# Fitting a minibinder to the strands and helix of an archaeal hydrolase

An exposed β-strand poses a mixed chemical problem. Its backbone offers hydrogen bonds, its side chains offer nonpolar surface, and the charged groups around it are already comfortable in water. This site, on the asymmetrical bis(5'-nucleosyl)-tetraphosphatase of a Candidatus Woesearchaeota archaeon, combined such strands with a neighbouring helix. All structures and outcomes described here came from computational prediction and may not reflect real binding.

Target sequence: MVKQVSSGAIIFNENNERKYLLLLKGKYFEFVKGYIEEGESEKETVKREVGEETGITEMEFVNGFREIYTFAYKWNGKLIFREVILYLIKTKIEQVNISYEHDSFKWLTYQEALNIISFKNMKEILTKANNYLDNSLNKYI

Starting sequence of the 75-residue minibinder: MDIYQITYDEENNQLKLDAPNGGEFVIDLNENPEGRIVEKMIEFFRSEGVELTDEDIEAIREFVQRLLARIKAAQ

Here is the predicted structure of the unmutated complex.
């Protein structure tokens, strides 16, 4: 069986209030992701896909955040299980140049992003990311 | 295209399957060995109108095996 493993990222900035980047594909907003190519690490895939899909090339991985979600669908008569490994990245760049694969993008606050995401598991991972960032506050050290 | 969401709930040791139009199907991993988990996933997809070939059933089995291996490694 061929693994269907992708890597991607929840991208945020804190240039003012914290905002998350979501990309519209068809009728669904999603995080940046793509298949891991032969010889690539997960983080190499993230850097490549973020650059290709958004034009963002300056990013900082948030240490300790790595989450996995799975979805299934039929494609060309076959049931595909696709695992997506998500990292959390910070950028100061707000300029987004979407690829032809997406229709538009939005920078959204946490609550706004929860409202427009359709999939329960994506909402759950966004919540984990937001809580992780809030709990990472430097408490007096 | 219909997308089915699969979530492992570590706190309750449950596999949650969410259909595109609502409806959550829950498999308790404490009460179901590997073969029963596979059977319940087959039941879920068939109840959603998904035609499953022998190849698809093997894909389900392989997914369950990977899931259980990941859970065991995290213990």
């Amino acid at each position: 069986m061929v693994k269907q493993v992708s890597s991607g990222a929840i991208i945020f900035n804190e240039n003012n209030e914290r905002k998350y980047l979501l990309l519209l594909k068809g009728k669904y907003f999603e995080f940046v992701k793509g298949y891991i190519e032969e010889g690539e690490s997960e983080k190499e895939t993230v850097k490549r896909e973020v650059g290709e899909e958004t034009g963002i090339t300056e990013m900082e991985f948030v240490n300790g955040f790595r989450e996995i979600y799975t979805f299934a669908y039929k494609w060309n008569g076959k049931l595909i299980f696709r695992e997506v490994i998500l990292y959390l990245i910070k950028t100061k760049i707000e300029q987004v140049n979407i690829s032809y694969e997406h229709d538009s993008f939005k920078w959204l606050t946490y609550q706004e992003a929860l409202n427009i995401i359709s999939f329960k598991n994506m909402k759950e991972i966004l919540t984990k990311a937001n809580n992780y960032l809030d709990n990472s506050l430097n408490k007096y050290i | 295209m219909d997308i089915y969401q699969i979530t492992y709930d570590e706190e309750n040791n449950q596999l949650k399957l969410d259909a595109p139009n609502g409806g959550e199907f829950v498999i308790d991993l404490n009460e179901n060995p590997e073969g029963r988990i596979v059977e319940k996933m087959i039941e879920f997809f068939r109840s959603e109108g998904v035609e499953l070939t022998d190849e698809d059933i093997e894909a389900i089995r392989e997914f369950v095996q990977r899931l259980l291996a990941r859970i065991k490694a995290a213990q």

The binder's first strand paired with the target's backbone at T70 and A72, while its two helices covered target L79 and F81. Each mutant was made from, and compared with, the best design so far, called the working design. Edits always name binder residues.

## The second helix and the target's sheet

The first mutant, F63Y, altered a ring that rested on target T70 and F81. It was predicted to behave as a binder equivalent to the working design and was not kept. The tyrosine held both contacts, hydrogen-bonded to T70 and reached target E83. Its new bond may merely have replaced one to water.

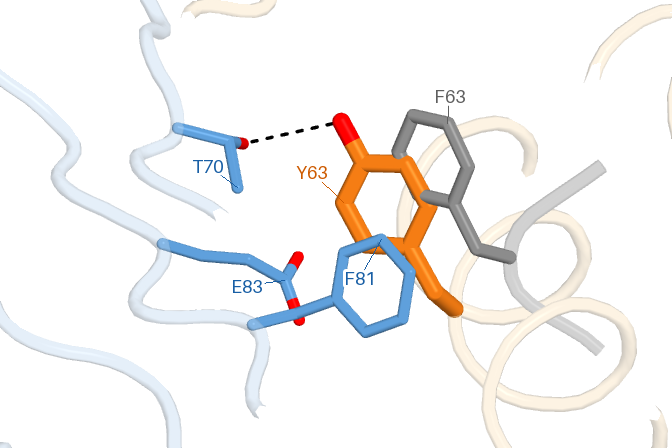
F63Y beside target T70, F81 and E83, with the old side chain gray, the new one orange and the target's residues blue. In every panel, a dashed line is a polar contact in that particular model; the discussion ignores those that don't recur across predictions.

F63G removed that ring, while E24D and E55D shortened acids paired with target K120 and K78, respectively. The computed effect on binding was neutral. Binder D24 kept its salt bridge, D55 lost contact, and G63 only grazed target F81. Neither the ring nor the K78 pairing seemed essential, although new contacts elsewhere may have compensated.

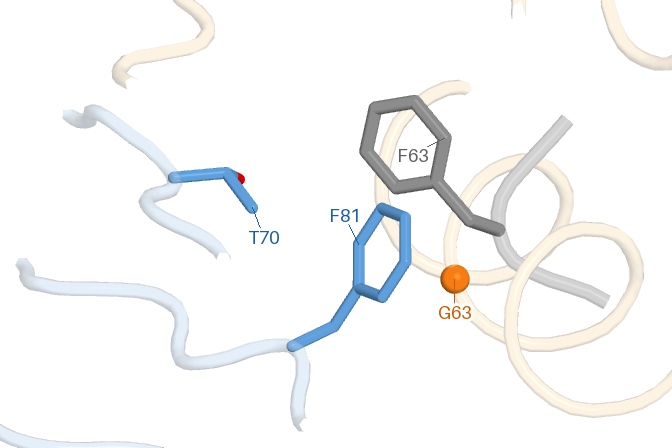
F63G with target T70 and F81.

Y4W changed a residue paired with target A72, and A59V one touching target F81. With them, D56P replaced an acid that bound target K74 and the backbone of L79. Predicted binding was worse than that of the working design. Binder W4 spread onto target Y73 and K74, and V59 still met F81, but P56 lost both polar links. That loss was a plausible cause, though it was not isolated.

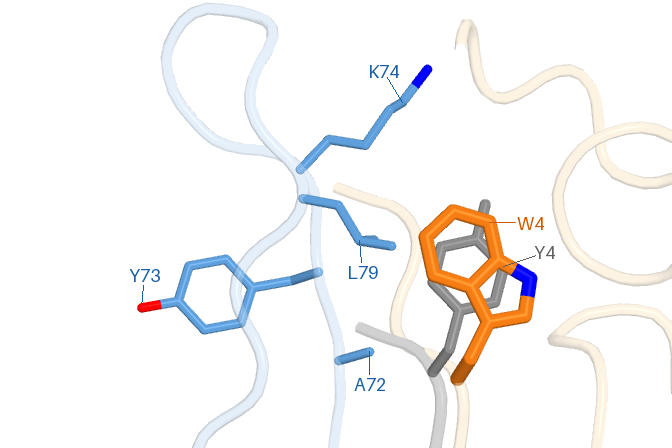
Y4W near target A72, Y73, K74 and L79.

## The binder's sheet and its adjoining loop

P20A, F25V and E62R replaced residues with no lasting target contact. This mutant was predicted to be an improved binder and became the working design. Binder A20 settled against target Y28 and F119, V25 stayed clear, and R62 brushed the target's M1. Removing proline may have let the loop approach the aromatic pair, but the credit belonged to the edits jointly.

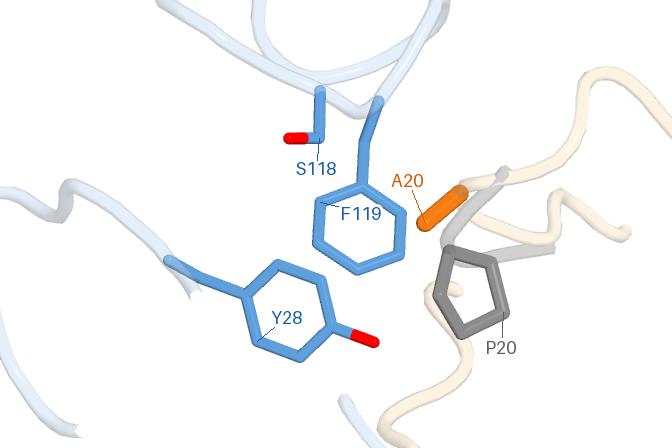
P20A near target Y28, S118 and F119, with the old binder laid onto the new pose.

A20F enlarged that alanine, together with L52M at a residue skimming target L79 and F63I over target T70 and F81. The modelled effect was a reduction in binding. Binder F20 added target S118, I63 added E83, and M52 lost contact. Binder D18 also let go of target F119 and N121, suggesting that the larger ring displaced its neighbours.

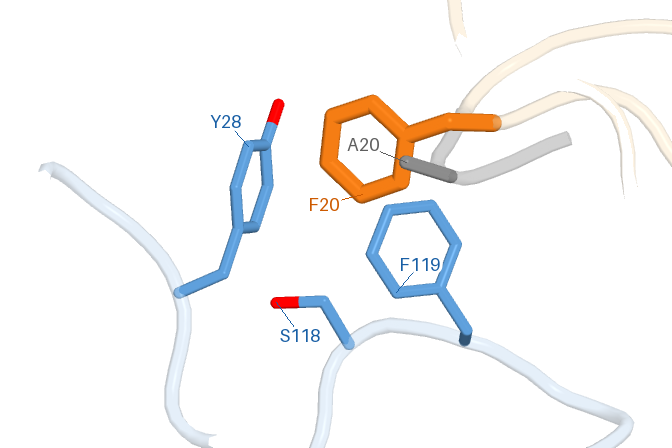
A20F with target Y28, S118 and F119.

Q5A trimmed a side chain lying among target Y69, F119, N121 and M122. I6K and F45W accompanied it, altering the strand residue over target F81 and a ring against target A72, L79 and F81. Expected binding was far worse, and no reliable bound arrangement emerged. A cavity, a buried charge or crowding could each have been responsible.

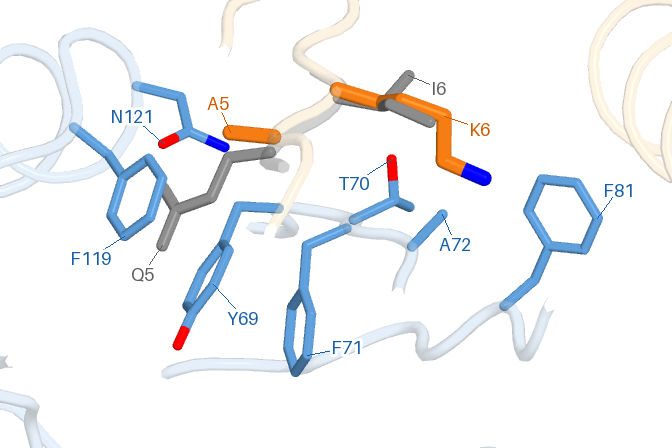
I6K and Q5A with target Y69, T70, F71, A72, F81, F119 and N121.

D18S replaced an acid that touched target F119 and hydrogen-bonded to the backbone of K120 and N121. The mutant was predicted to match the working design and was set aside. Serine still bonded to target N121, so a small polar group apparently sufficed.

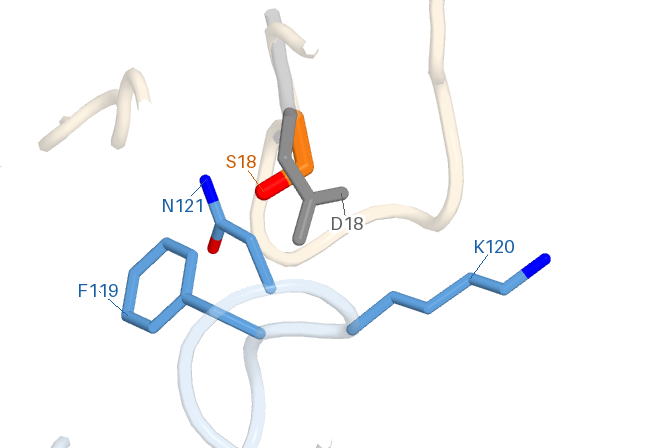
D18S beside target F119, K120 and N121.

K16H changed the lysine paired with target E124, A20V the alanine against target Y28 and F119, and I60L a residue covering target L79 and F81. The computed effect was a large reduction in binding. Binder H16 lost contact, V20 kept only F119, and L60 only F81. Histidine, shorter and usually neutral, was probably a poor partner for glutamate, but the poorer nonpolar fit may also have mattered.

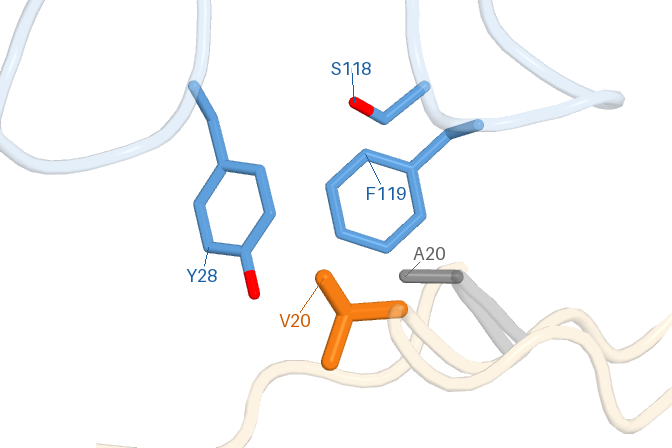
A20V near target Y28, S118 and F119.

## The helices and the N-terminal segment

E43A altered a first-helix residue that made no regular contact with the target. Predicted binding was on par with that of the working design, which stayed unchanged. The alanine was equally uninvolved, as expected away from the interface.

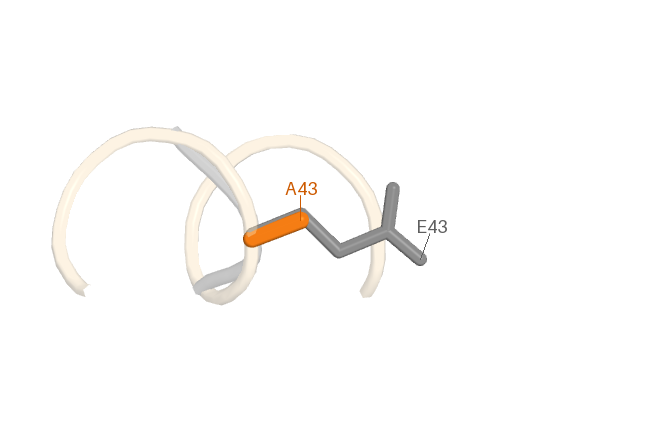
E43A, with no target residue close enough to be drawn.

M1Q changed the residue against target Y73, R62T the arginine brushing the target's M1, and F63L the ring over target T70 and F81. The mutant was modelled as an equivalent binder. Binder Q1 lightly touched target Y28 and K74, T62 made no contact, and L63 retained F81. All three positions appeared permissive.

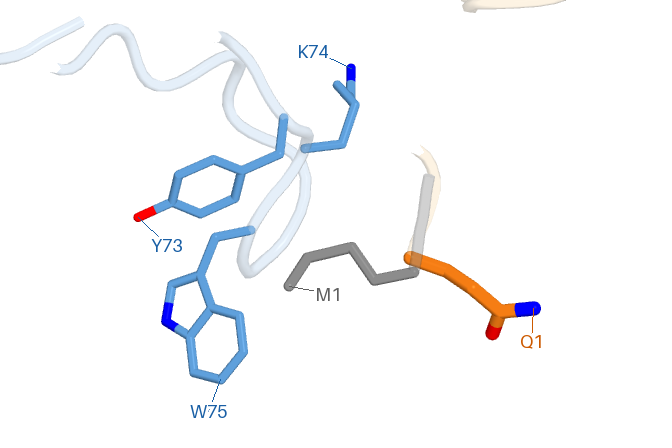
M1Q with target Y73, K74 and W75.

Y4F removed the hydroxyl from the residue paired with target A72. Its predicted effect on binding was neutral. Both the backbone bond and the nonpolar contact survived, presumably because neither needed the hydroxyl.

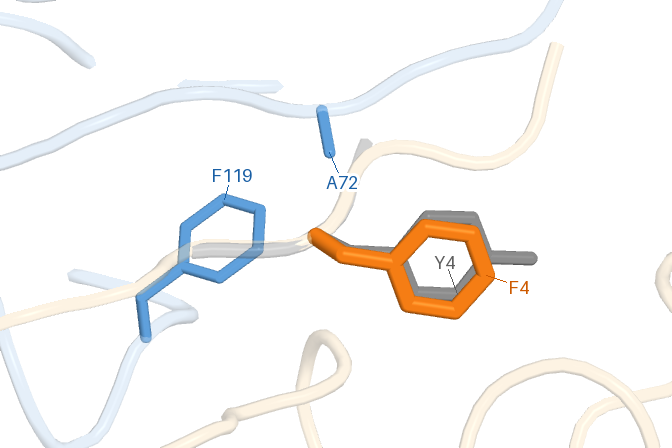
Y4F near target A72 and F119.

T7F, D56Y and A59L enlarged residues that touched, respectively, target Y69 and N121, target K74 and L79, and target F81. Computed binding was far worse than that of the working design. Binder F7 traded Y69 for I125, and L59 only skimmed L79. Binder Y56 bonded to the backbone of target G77 and K78 but gave up the salt bridge to K74, which binder V50 and E51 also released. As with D56P, losing this anchor was a likely contributor, though position 59 had changed both times.

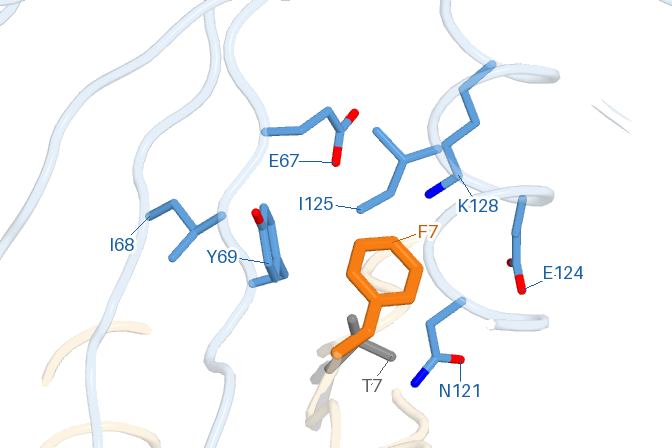
T7F among target residues including Y69, N121, E124 and I125.

The next mutant combined D18S, beside target F119, K120 and N121, with F63Y, over target T70 and F81. It also carried R70E, reversing a charge that paired with target E83 but lay near K3. It was predicted to be an improved binder and became the working design. Binder E70 now paired with K3, at the price of lying near E83. Binder S18 bonded to N121, Y63 kept the old ring's contacts, and binder N21 gained a backbone bond to target S118. D18S and F63Y had each been neutral alone, the latter in the starting design, which pointed to R70E or to the combination.

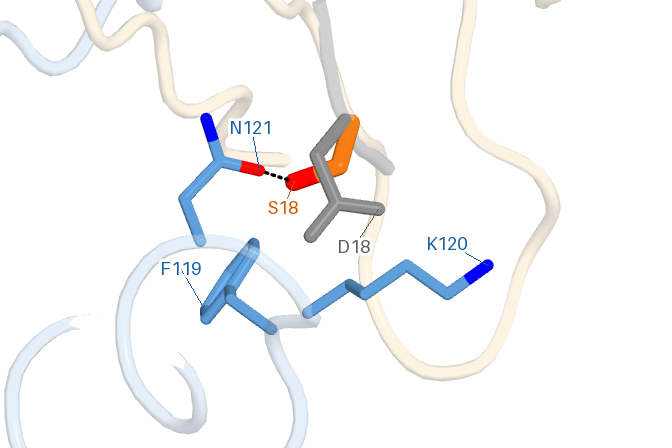
D18S with target F119, K120 and N121.

M1A, A20T and E55D altered residues touching, in turn, target Y73, the Y28 and F119 pair, and K78. The expected effect was a reduction in binding. Binder A1 and D55 lost contact, while T20 stayed against both rings, and the bond to target S118 disappeared. Mutants altered at 1 or 55 had been tolerated before, so the branched, polar threonine was a reasonable suspect.

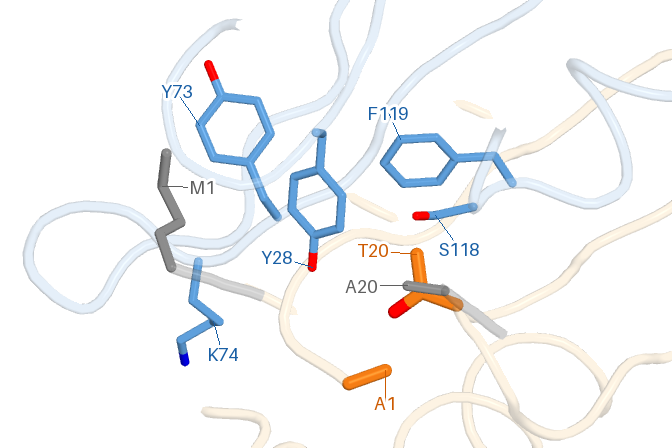
A20T and M1A near target Y28, Y73, K74, S118 and F119.

## The strands beside the target's helix

K16W replaced the lysine that paired with target E124 and bonded through its backbone to N121. It came with E51D, whose backbone bound target K74, and R66H, at an arginine against target K3. Predicted binding was far worse than that of the working design. Both backbone bonds persisted, and binder H66 touched the target's M1 and hydrogen-bonded to K3. Tryptophan could not form the salt bridge, which seemed the likeliest explanation.

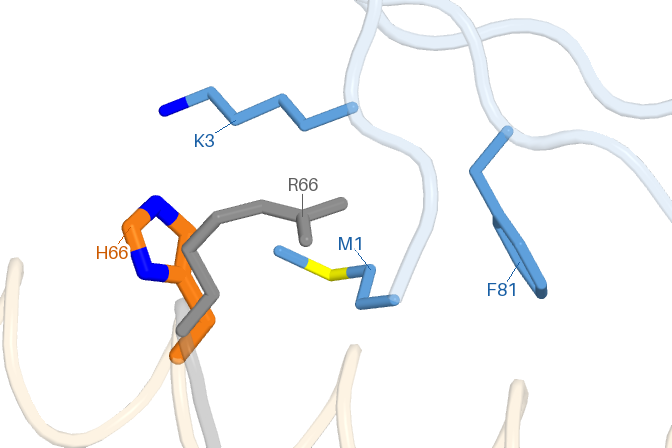
R66H with target M1, K3 and F81.

I3S changed a residue against target Y28, F71 and F119, L17I one grazing target N121, and E70A the partner of target K3. This mutant was computed to be an equivalent binder and was not kept. Binder S3 retained only F71, I17 still grazed N121, and A70 lost contact. The contacts did not explain this tolerance, but the K3 salt bridge appeared dispensable.

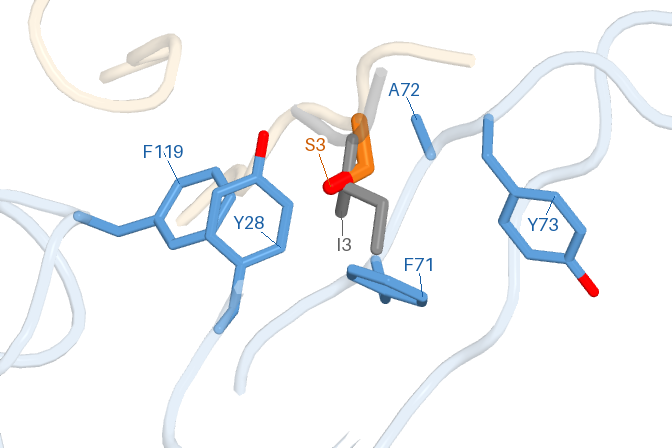
I3S near target Y28, F71, A72, Y73 and F119.

K16T, made alone, again replaced the partner of target E124. The predicted effect was a large reduction in binding. Threonine kept the backbone bond to target N121 but lost the salt bridge, and binder contacts with target Y28 and S118 lapsed. All three lysine replacements had occurred in much poorer mutants, suggesting that its reach and positive charge helped hold the binder against this helix.

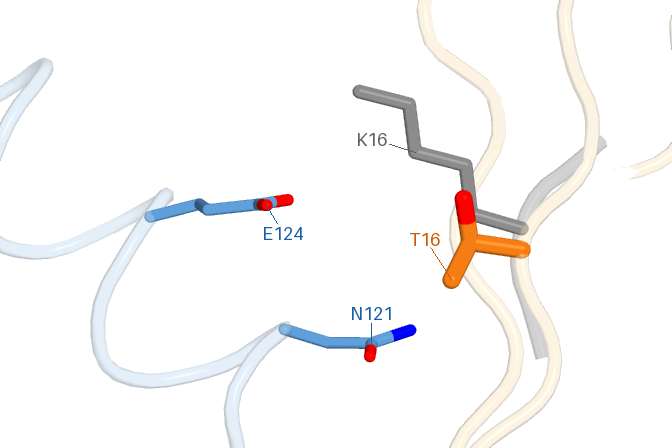
K16T beside target N121 and E124.

Q5I replaced a glutamine lying against target Y69, F119 and N121. Modelled binding was better than that of the working design, and the edit was kept. Isoleucine added target F71 and M122 and bonded through its backbone to N121. A branched hydrocarbon probably suited this largely nonpolar recess better than an amide, and it also favors strand geometry. The S118 bond was lost here too, so it was evidently not required.

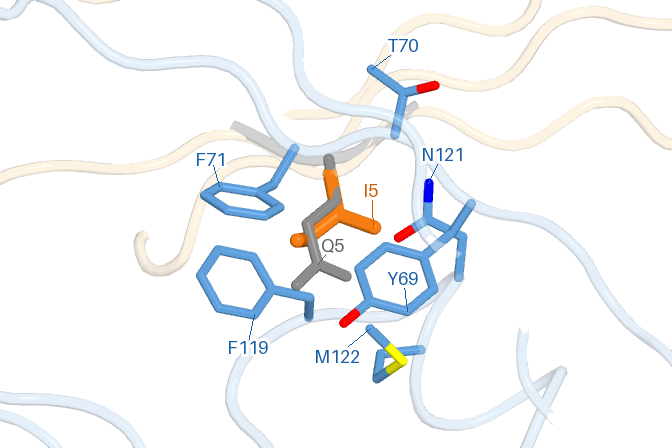
Q5I among target Y69, T70, F71, F119, N121 and M122.

## What this target wants from a binder

The Q5I mutant was the best design overall, with a confidently modelled interface and far better predicted binding than the start. It carried Q5I, D18S, P20A, F25V, E62R, F63Y and R70E.

Final sequence: MDIYIITYDEENNQLKLSAANGGEVVIDLNENPEGRIVEKMIEFFRSEGVELTDEDIEAIRRYVQRLLAEIKAAQ

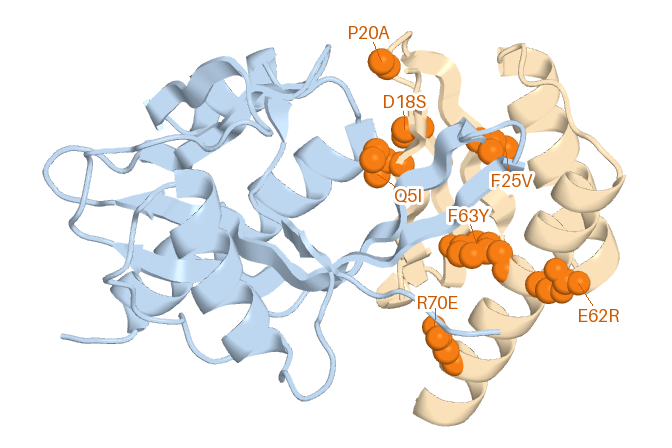
The whole final complex, with the target pale blue, the binder pale orange and side chains that differ from the start as orange spheres.

The predictions favored a binder strand paired through positions 4 and 6 with target A72 and T70, with isoleucine at 5 filling the recess by target Y69, F71, F119 and M122. They also favored lysine at 16 opposite target E124. These two side-chain preferences were the clearest, because single edits established them.

With less certainty, the predictions favored alanine at 20 against target Y28 and F119, aspartate at 56 beside target K74 and L79, and retaining binder I6, F45 and I60 over target F81. Serine or aspartate served at 18 beside target N121, and positions 43, 62 and 63 were forgiving. The changes to avoid were removing the charge at 16 and, on the evidence of combined edits, replacing the acid at 56, adding bulk at 7, 20 or 59, and disturbing the nonpolar cover over target F81.